A nanobody against a Pandoraea STAS domain-containing protein

The starting design was a 124-residue nanobody (VHH) that sat on a mostly helical surface of its target, a STAS domain-containing protein from Pandoraea. Every structure and binding outcome described here was predicted by computation, and none came from an assay.

Target sequence: MLALQTDLTHDTAGDVLAQAIDRIDAGETQVDCAGLAHFDSSALAVLLALRRHASRRGSTLAFTNLPTGLASLALVYGVDHLLSS

Starting design: QWQLVESGGGLVQAGGSLRLSCTASGRTDEIDMYGWYRQTAGNEREWVAYIFGGDLTLYADSVKGRFTISRDNAKNTVYLQMNSLKPEDTAVYYCAADDFYDTDGYSLDEFESWGQGTPVTVSS

Predicted starting complex, target first:
Amino acid sequence: MLALQTDLTHDTAGDVLAQAIDRIDAGETQVDCAGLAHFDSSALAVLLALRRHASRRGSTLAFTNLPTGLASLALVYGVDHLLSS
Amino acid sequence: QWQLVESGGGLVQAGGSLRLSCTASGRTDEIDMYGWYRQTAGNEREWVAYIFGGDLTLYADSVKGRFTISRDNAKNTVYLQMNSLKPEDTAVYYCAADDFYDTDGYSLDEFESWGQGTPVTVSS
């Protein structure tokens, strides 16, 4: 299980993506979003990129405990269905 | 399936700017994700930027604030505006495209298809 830290914003997104990809390559299949406190649209882009990366490796990436604010943002951007299992 | 052609690379002095273009042809209506990567000799390709749809963008820390990815759907073209270039930005830049909604993502390396690359050299 990959637990996201408190910040996933424009400023942190590149580093978070790179670290998460390494964890997925090592076999992680779950991303726990419970720790996210500060996020913007970059968080959506990161989660989409991670799911795509996992899918191309033949695995299914699950997101748990998605914050309500991030779920709402996903709806606004029309990508909410891409983040569900 | 689609084909990608990169252009806009060249030689530029540090601090300069270049705009790279990647034009898609073929079944481009299926493309929902573009990316730019770069590669130096002897190294693996390094991610630079992604764009999803027309609005969601993501940048590597090394280029954030200096590079901007954008998309012109009418021309089936994605751009990478590179400002404040540094010698460490020297690389062959590759455009890639993918169909995010297709979960059969085993067709190509990191993306379904790649262009042939456009070299960028930043001199000090």
């Amino acid at each position: 299980m990959l637990a996201l830290q408190t910040d996933l914003t424009h400023d942190t997104a590149g580093d978070v993506l790179a670290q998460a990809i390494d964890r997925i390559d090592a076999g992680e299949t779950q991303v726990d979003c419970a720790g996210l406190a500060h996020f913007d649209s970059s968080a959506l882009a990161v989660l989409l990129a991670l799911r795509r990366h996992a899918s191309r490796r033949g695995s299914t990436l699950a997101f748990t405990n998605l914050p309500t604010g991030l779920a709402s943002l996903a709806l606004v951007y029309g990508v909410d269905h891409l983040l569900s299992s | 399936q689609w084909q990608l052609v990169e252009s806009g690379g060249g030689l530029v002095q540090a601090g300069g700017s270049l705009r790279l273009s990647c034009t898609a042809s073929g079944r481009t209506d299926e493309i929902d994700m573009y990316g730019w990567y770069r590669q130096t000799a002897g190294n693996e390709r390094e991610w630079v930027a992604y764009i999803f749809g027309g609005d969601l963008t993501l940048y590597a820390d090394s280029v954030k604030g200096r590079f901007t990815i954008s998309r012109d759907n009418a021309k089936n073209t994605v751009y990478l505006q590179m400002n404040s270039l540094k010698p460490e930005d020297t690389a062959v830049y590759y455009c890639a495209a993918d169909d995010f909604y297709d979960t059969d993502g085993y067709s190509l390396d990191e993306f379904e298809s790649w262009g042939q690359g456009t070299p960028v050299t930043v001199s000090s």

Residues are numbered sequentially along each chain, not by an antibody scheme. The binder's CDR2 laid Tyr50, Phe52, Leu56 and Leu58 across a largely nonpolar patch around the target's Ala45, Leu48 and Ala49. In CDR3, Asp98 formed salt bridges with target Arg52 and Arg56, while Phe100 and Tyr101 met target Leu82. Met33 of CDR1 leaned on target Arg52, and the framework's Trp47, Asp61 and Lys64 lay along the target's stretch from His10 to Leu17. Each design was made from the baseline, meaning the best design up to that point.

The first design put tyrosine in place of Thr57, a CDR2 residue that only grazed target Ser42 and Ala45. Computed binding was essentially unchanged, and threonine stayed. The tyrosine brushed the same residues just as lightly, suggesting that its extra bulk found nothing to rest on.

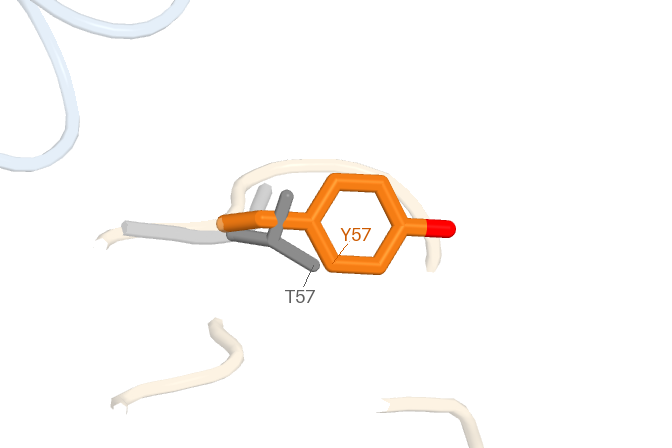
Tyrosine in place of Thr57, with no target residue near enough to draw; close-ups show the old side chain in gray, the new one in orange and target residues in blue. Only one of the repeated predictions is pictured each time, with dashes for its possible hydrogen bonds; the text follows the consensus of the predictions, so the two can differ.

Next came leucine in place of Phe100, whose ring reached from CDR3 to the target's Leu48, Arg52 and Leu82. This design outperformed the baseline in silico and replaced it. Leucine kept the same partners, so a smaller, branched hydrophobic side chain may simply have fitted among them more easily. Elsewhere, binder Asp32 and Leu56 gained contact with target Leu82 and Val79, respectively, while contacts with target Asp11, Ala13 and Gly14 were lost.

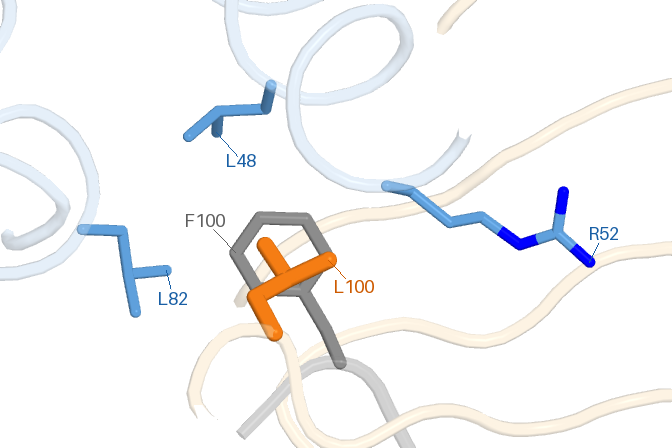
Leucine in place of Phe100, with target Leu48, Arg52 and Leu82.

The third design had two CDR3 swaps, arginine in place of Asp98 and tryptophan in place of Leu108. The aspartate had paired with target Arg52 and Arg56, and the leucine had rested on target Ser55. Computed binding went down sharply, and both swaps were dropped. The binder could not be placed reliably. A positive charge facing two arginines was a likely cause, though the bulky tryptophan may also have contributed.

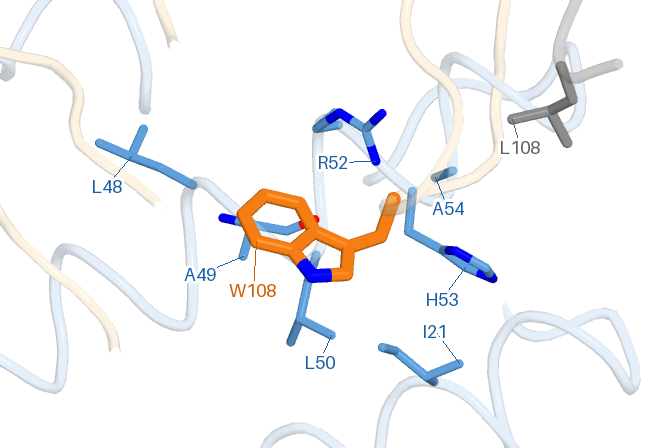
Tryptophan in place of Leu108, overlaid on the earlier pose, with target residues including Ala49, Arg52 and His53.

Tyrosine was then tried in place of Leu58, which sat in CDR2 against target Ala45 and Val46. The design scored below the baseline and was set aside. The binder adopted a different pose, with the tyrosine against target Leu17. The longer, polar-tipped ring probably did not fit where leucine had met the helix.

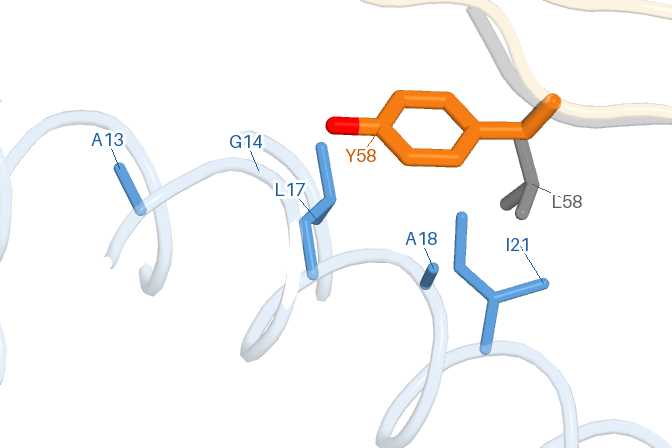
Tyrosine in place of Leu58, with the old binder overlaid on the new pose near target Gly14, Leu17 and Ala18.

The fifth design put tyrosine in place of both Phe52 in CDR2 and Leu100 in CDR3. The former had covered target Ala45, Leu48 and Ala49, and the latter target Leu48, Arg52 and Leu82. The pair was predicted to weaken binding greatly and was not kept. No dependable pose emerged. Burying hydroxyl groups around the target's nonpolar Leu48 may have been costly, but the two effects could not be separated.

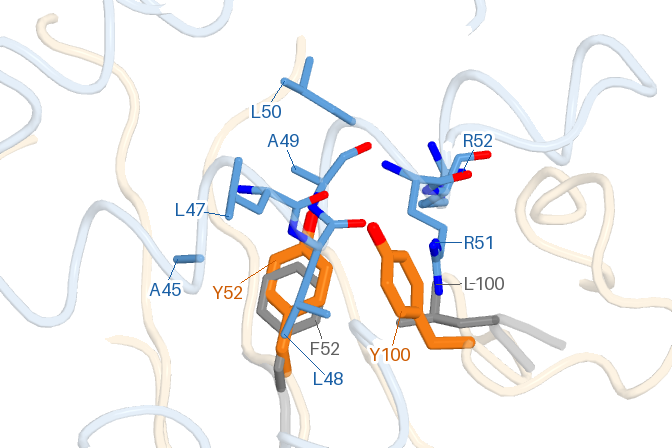
Tyrosines in place of Phe52 and Leu100, overlaid on the earlier pose, with target Ala45, Leu48, Ala49 and Arg52.

Another design combined tyrosine in place of Leu58 with glutamate in place of Tyr101. The leucine had touched target Ala45 and Val46, and the CDR3 tyrosine had lain against target His81 and Leu82. It underperformed by a wide margin in silico, leaving the baseline as it was. The binder's position was too uncertain to read contacts from. Tyrosine at 58 had already hurt alone and was the natural suspect, although this loss was larger.

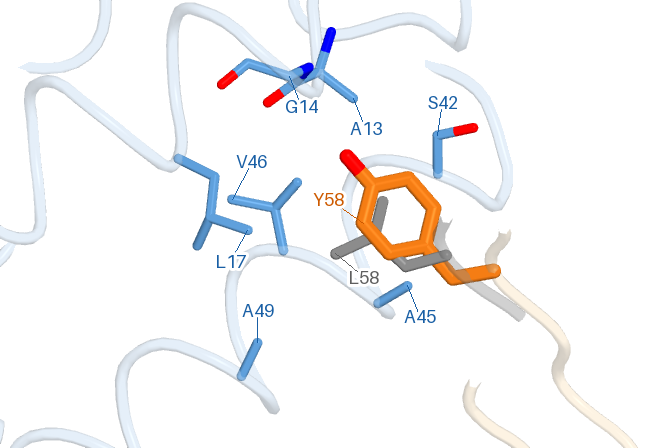
Tyrosine in place of Leu58, with target residues including Leu17, Ala45 and Val46.

Serine in place of Tyr101 followed, removing the ring that lay on target His81 and Leu82. The design scored about level with the baseline and was not adopted. Serine made only glancing contact with Leu82, which implied that the aromatic packing had been worth little.

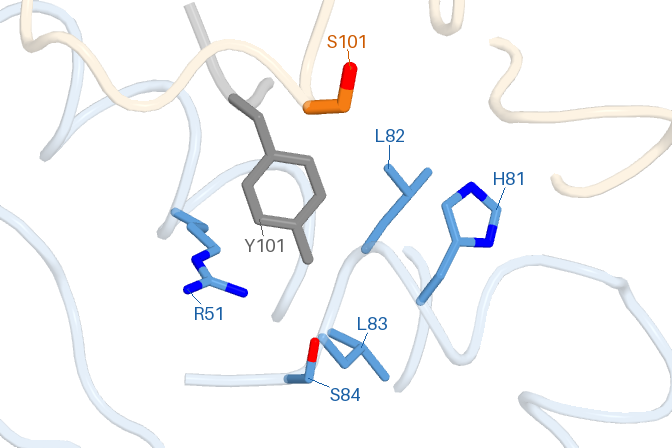
Serine in place of Tyr101, near target Arg51, His81 and Leu82.

The eighth design had only glutamate in place of Tyr101, again giving up the ring against target His81 and Leu82. Computed binding went up, and this became the baseline. Glutamate lay against His81 and hydrogen-bonded to it, although binder Asp32 lost touch with target Leu82, and binder Leu56 with target Val79. Since serine had made no difference, the gain probably came from a polar group long enough to reach the histidine. The result also pointed to tyrosine at 58, or the combination, as the trouble in the sixth design.

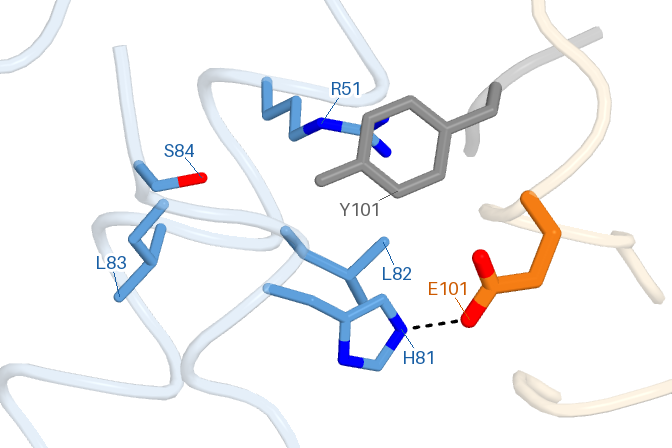
Glutamate in place of Tyr101, near target Arg51, His81 and Leu82.

Two CDR2 swaps came next, tyrosine in place of Phe52 and phenylalanine in place of Leu56. Phe52 had covered target Ala45, Leu48 and Ala49, while Leu56 had nestled among target Ser41, Leu44, Ala45 and Tyr77. The design scored far below the baseline and was discarded. It gave no trustworthy pose. Both side chains had grown, so crowding against the helix was plausible, as was an unsatisfied hydroxyl at 52.

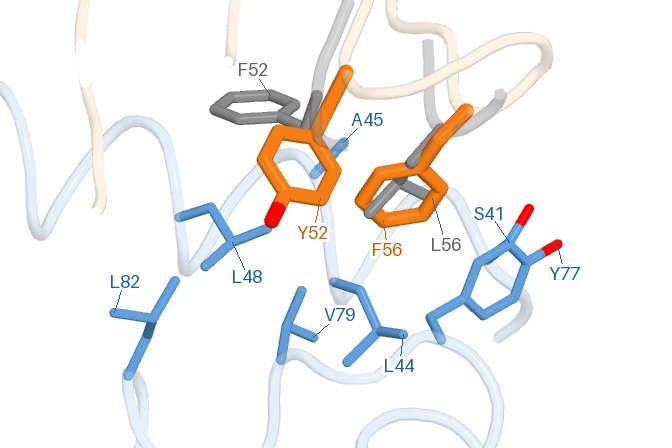
Tyrosine in place of Phe52 and phenylalanine in place of Leu56, with target Leu44, Ala45, Leu48 and Tyr77.

The tenth design carried tryptophan in place of Phe52 and serine in place of Phe111. Phe52 had sat on target Ala45, Leu48 and Ala49, and Phe111, in CDR3, on target Arg52. Computed binding fell steeply, so neither swap was retained. Tryptophan reached the same residues as before, whereas serine left Arg52 and merely skimmed target Arg56. Uncovering Arg52 could have explained the drop, as could a poorer fit of the larger ring.

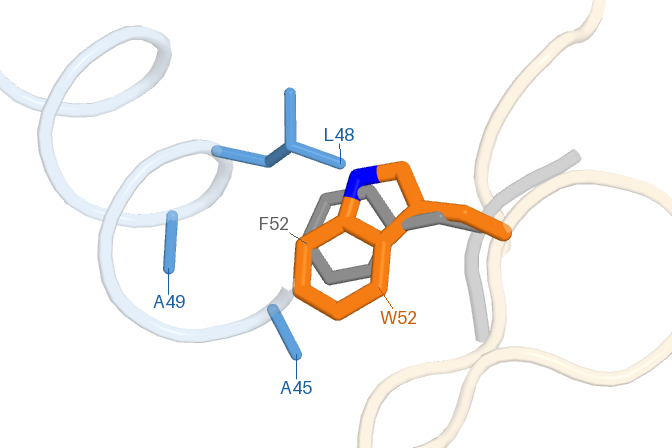
Tryptophan in place of Phe52, with target Ala45, Leu48 and Ala49.

Aspartate in place of Phe52 was then paired with tyrosine in place of Leu56. Between them, the old residues had covered the target helix from Ser41 to Ala49 and reached its Tyr77. This design heavily underperformed the baseline in silico and went no further. No convincing placement was found. A carboxylate would be expected to pay dearly for shedding water against alanine and leucine, though the tyrosine's share was unknown.

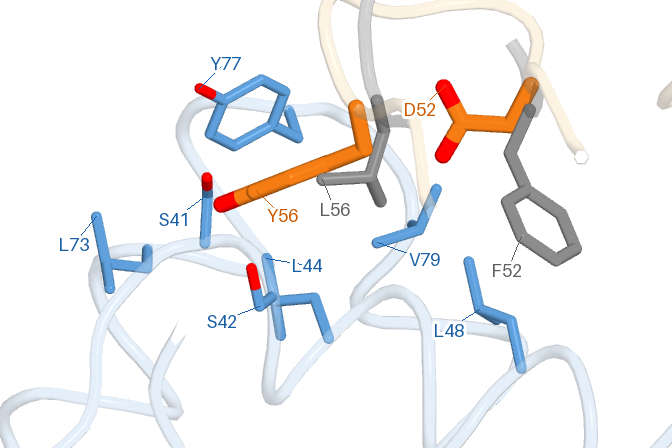
Aspartate in place of Phe52 and tyrosine in place of Leu56, overlaid on the earlier pose, with target Ser41, Leu44, Leu48 and Tyr77.

The twelfth design put tyrosine in place of Gly105, a CDR3 residue with no consistent target contact. Predicted binding hardly moved, and the baseline stood. The tyrosine found no lasting partner either, which probably explained the lack of effect.

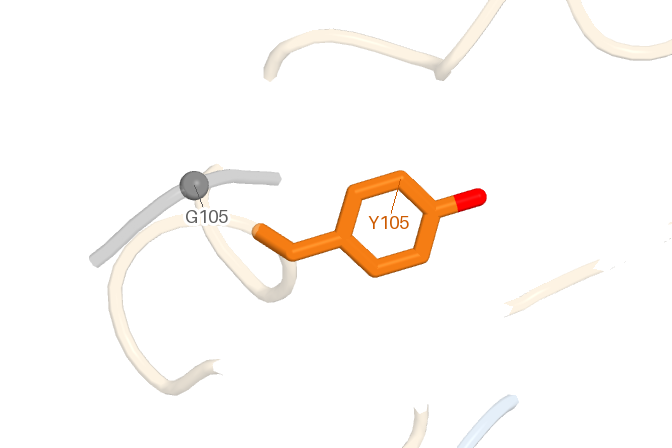
Tyrosine in place of Gly105, with no target residue close enough to show.

In CDR1, serine was tried in place of Glu30, which also had no regular contact with the target. The design performed much like the baseline in silico, and glutamate remained. Serine stayed out of the interface too, so the charge here seemed to matter little.

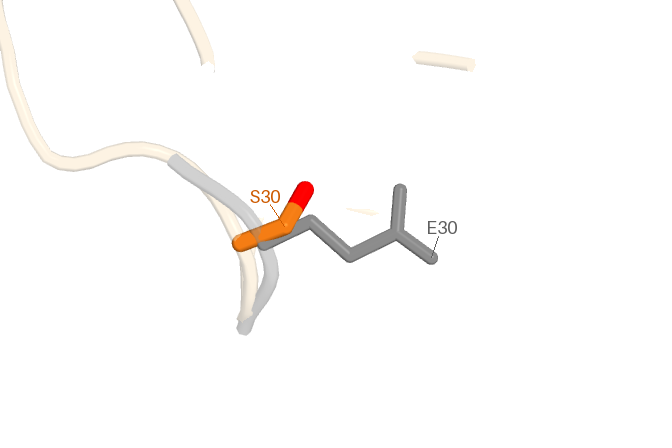
Serine in place of Glu30, with no target residue within drawing range.

The next design had aspartate in place of Met33 and leucine in place of Phe52. The methionine had leaned on target Arg52, and the phenylalanine on target Ala45, Leu48 and Ala49. Together the swaps were predicted to weaken binding severely, and both were rejected. Aspartate formed a salt bridge with Arg52, but the new leucine did not reach Ala49, and binder Leu100 came away from Arg52. The added charge pair apparently could not repay the lost packing, though neither swap could be blamed alone.

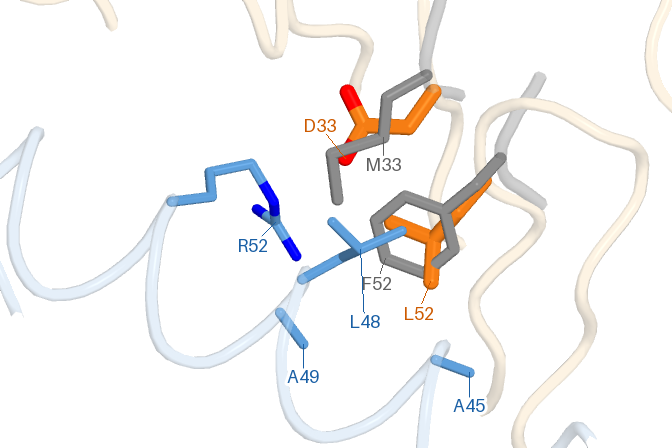
Aspartate in place of Met33 and leucine in place of Phe52, with target Ala45, Leu48, Ala49 and Arg52.

Tyrosine in place of Gly105 returned alongside aspartate in place of Glu110. Neither of the old CDR3 residues had held a steady target contact. The design scored above the baseline, and both swaps were carried forward. Asp110 formed salt bridges with target Arg52 and Arg57. Tyr105 now lay against target Arg56, and its backbone and that of binder Asp102 hydrogen-bonded to the same arginine. Because the tyrosine alone had changed little, the shorter acid probably drew the loop toward the arginines, although it was never tested by itself.

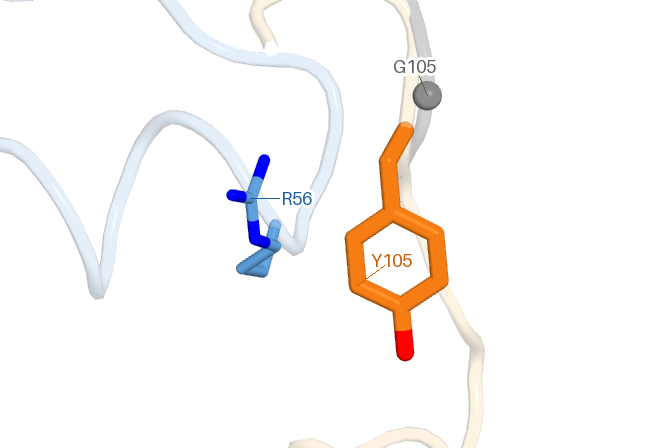
Tyrosine in place of Gly105, with target Arg56.

Proline was then put in place of Gly53, a CDR2 residue without a stable target partner. Computed binding went up, making this design the baseline. Proline settled against target Leu82, and binder Leu56 regained target Val79. Binder Leu100 lost a backbone hydrogen bond to target Arg51, and Glu101 kept its hydrogen bond to target His81 but no longer packed there. Proline likely helped by adding nonpolar surface, and perhaps by stiffening the loop.

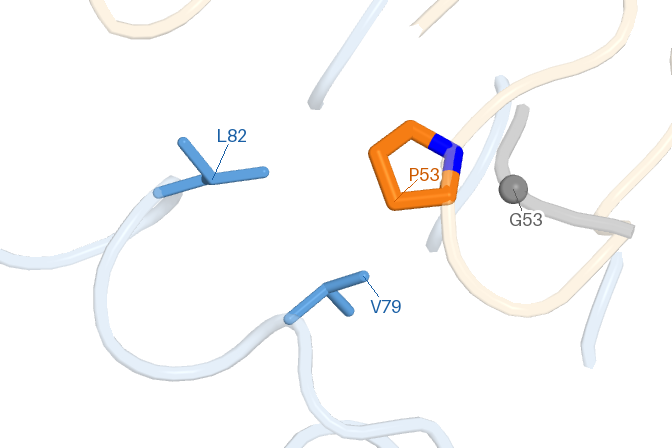
Proline in place of Gly53, with target Val79 and Leu82.

That design ranked highest in the series, carrying Pro53, Leu100, Glu101, Tyr105 and Asp110. It far outperformed the starting design in silico, and its interface was predicted with confidence.

Final design: QWQLVESGGGLVQAGGSLRLSCTASGRTDEIDMYGWYRQTAGNEREWVAYIFPGDLTLYADSVKGRFTISRDNAKNTVYLQMNSLKPEDTAVYYCAADDLEDTDYYSLDDFESWGQGTPVTVSS

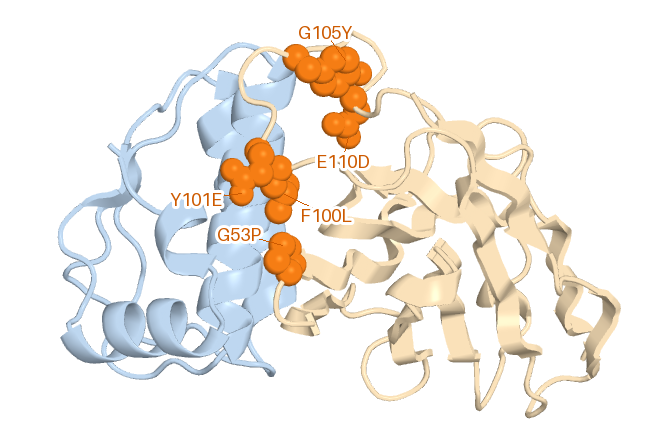
The whole final complex, with the target in pale blue, the binder in pale orange and side chains that differ from the start as orange spheres.

Overall, the predictions favored closely fitted hydrophobic side chains over the target's Ala45, Leu48, Ala49 and Leu82 and their neighbors: phenylalanine at binder position 52, proline at 53 and leucines at 56, 58 and 100. For the target's Arg52, Arg56 and Arg57, they favored aspartates at binder positions 98 and 110, supported by packing from Met33, Tyr105, Tyr106 and Phe111. Target His81 was best served by a hydrogen-bonding glutamate at 101, while the swaps at binder positions 30 and 57 made little difference. The predictions argued against tyrosine at 58 and, on the weaker evidence of paired swaps, against aromatic rings at 56, a positive charge at 98 and replacing Phe52. Every design that lost that phenylalanine scored far below its baseline, though each also carried a second swap.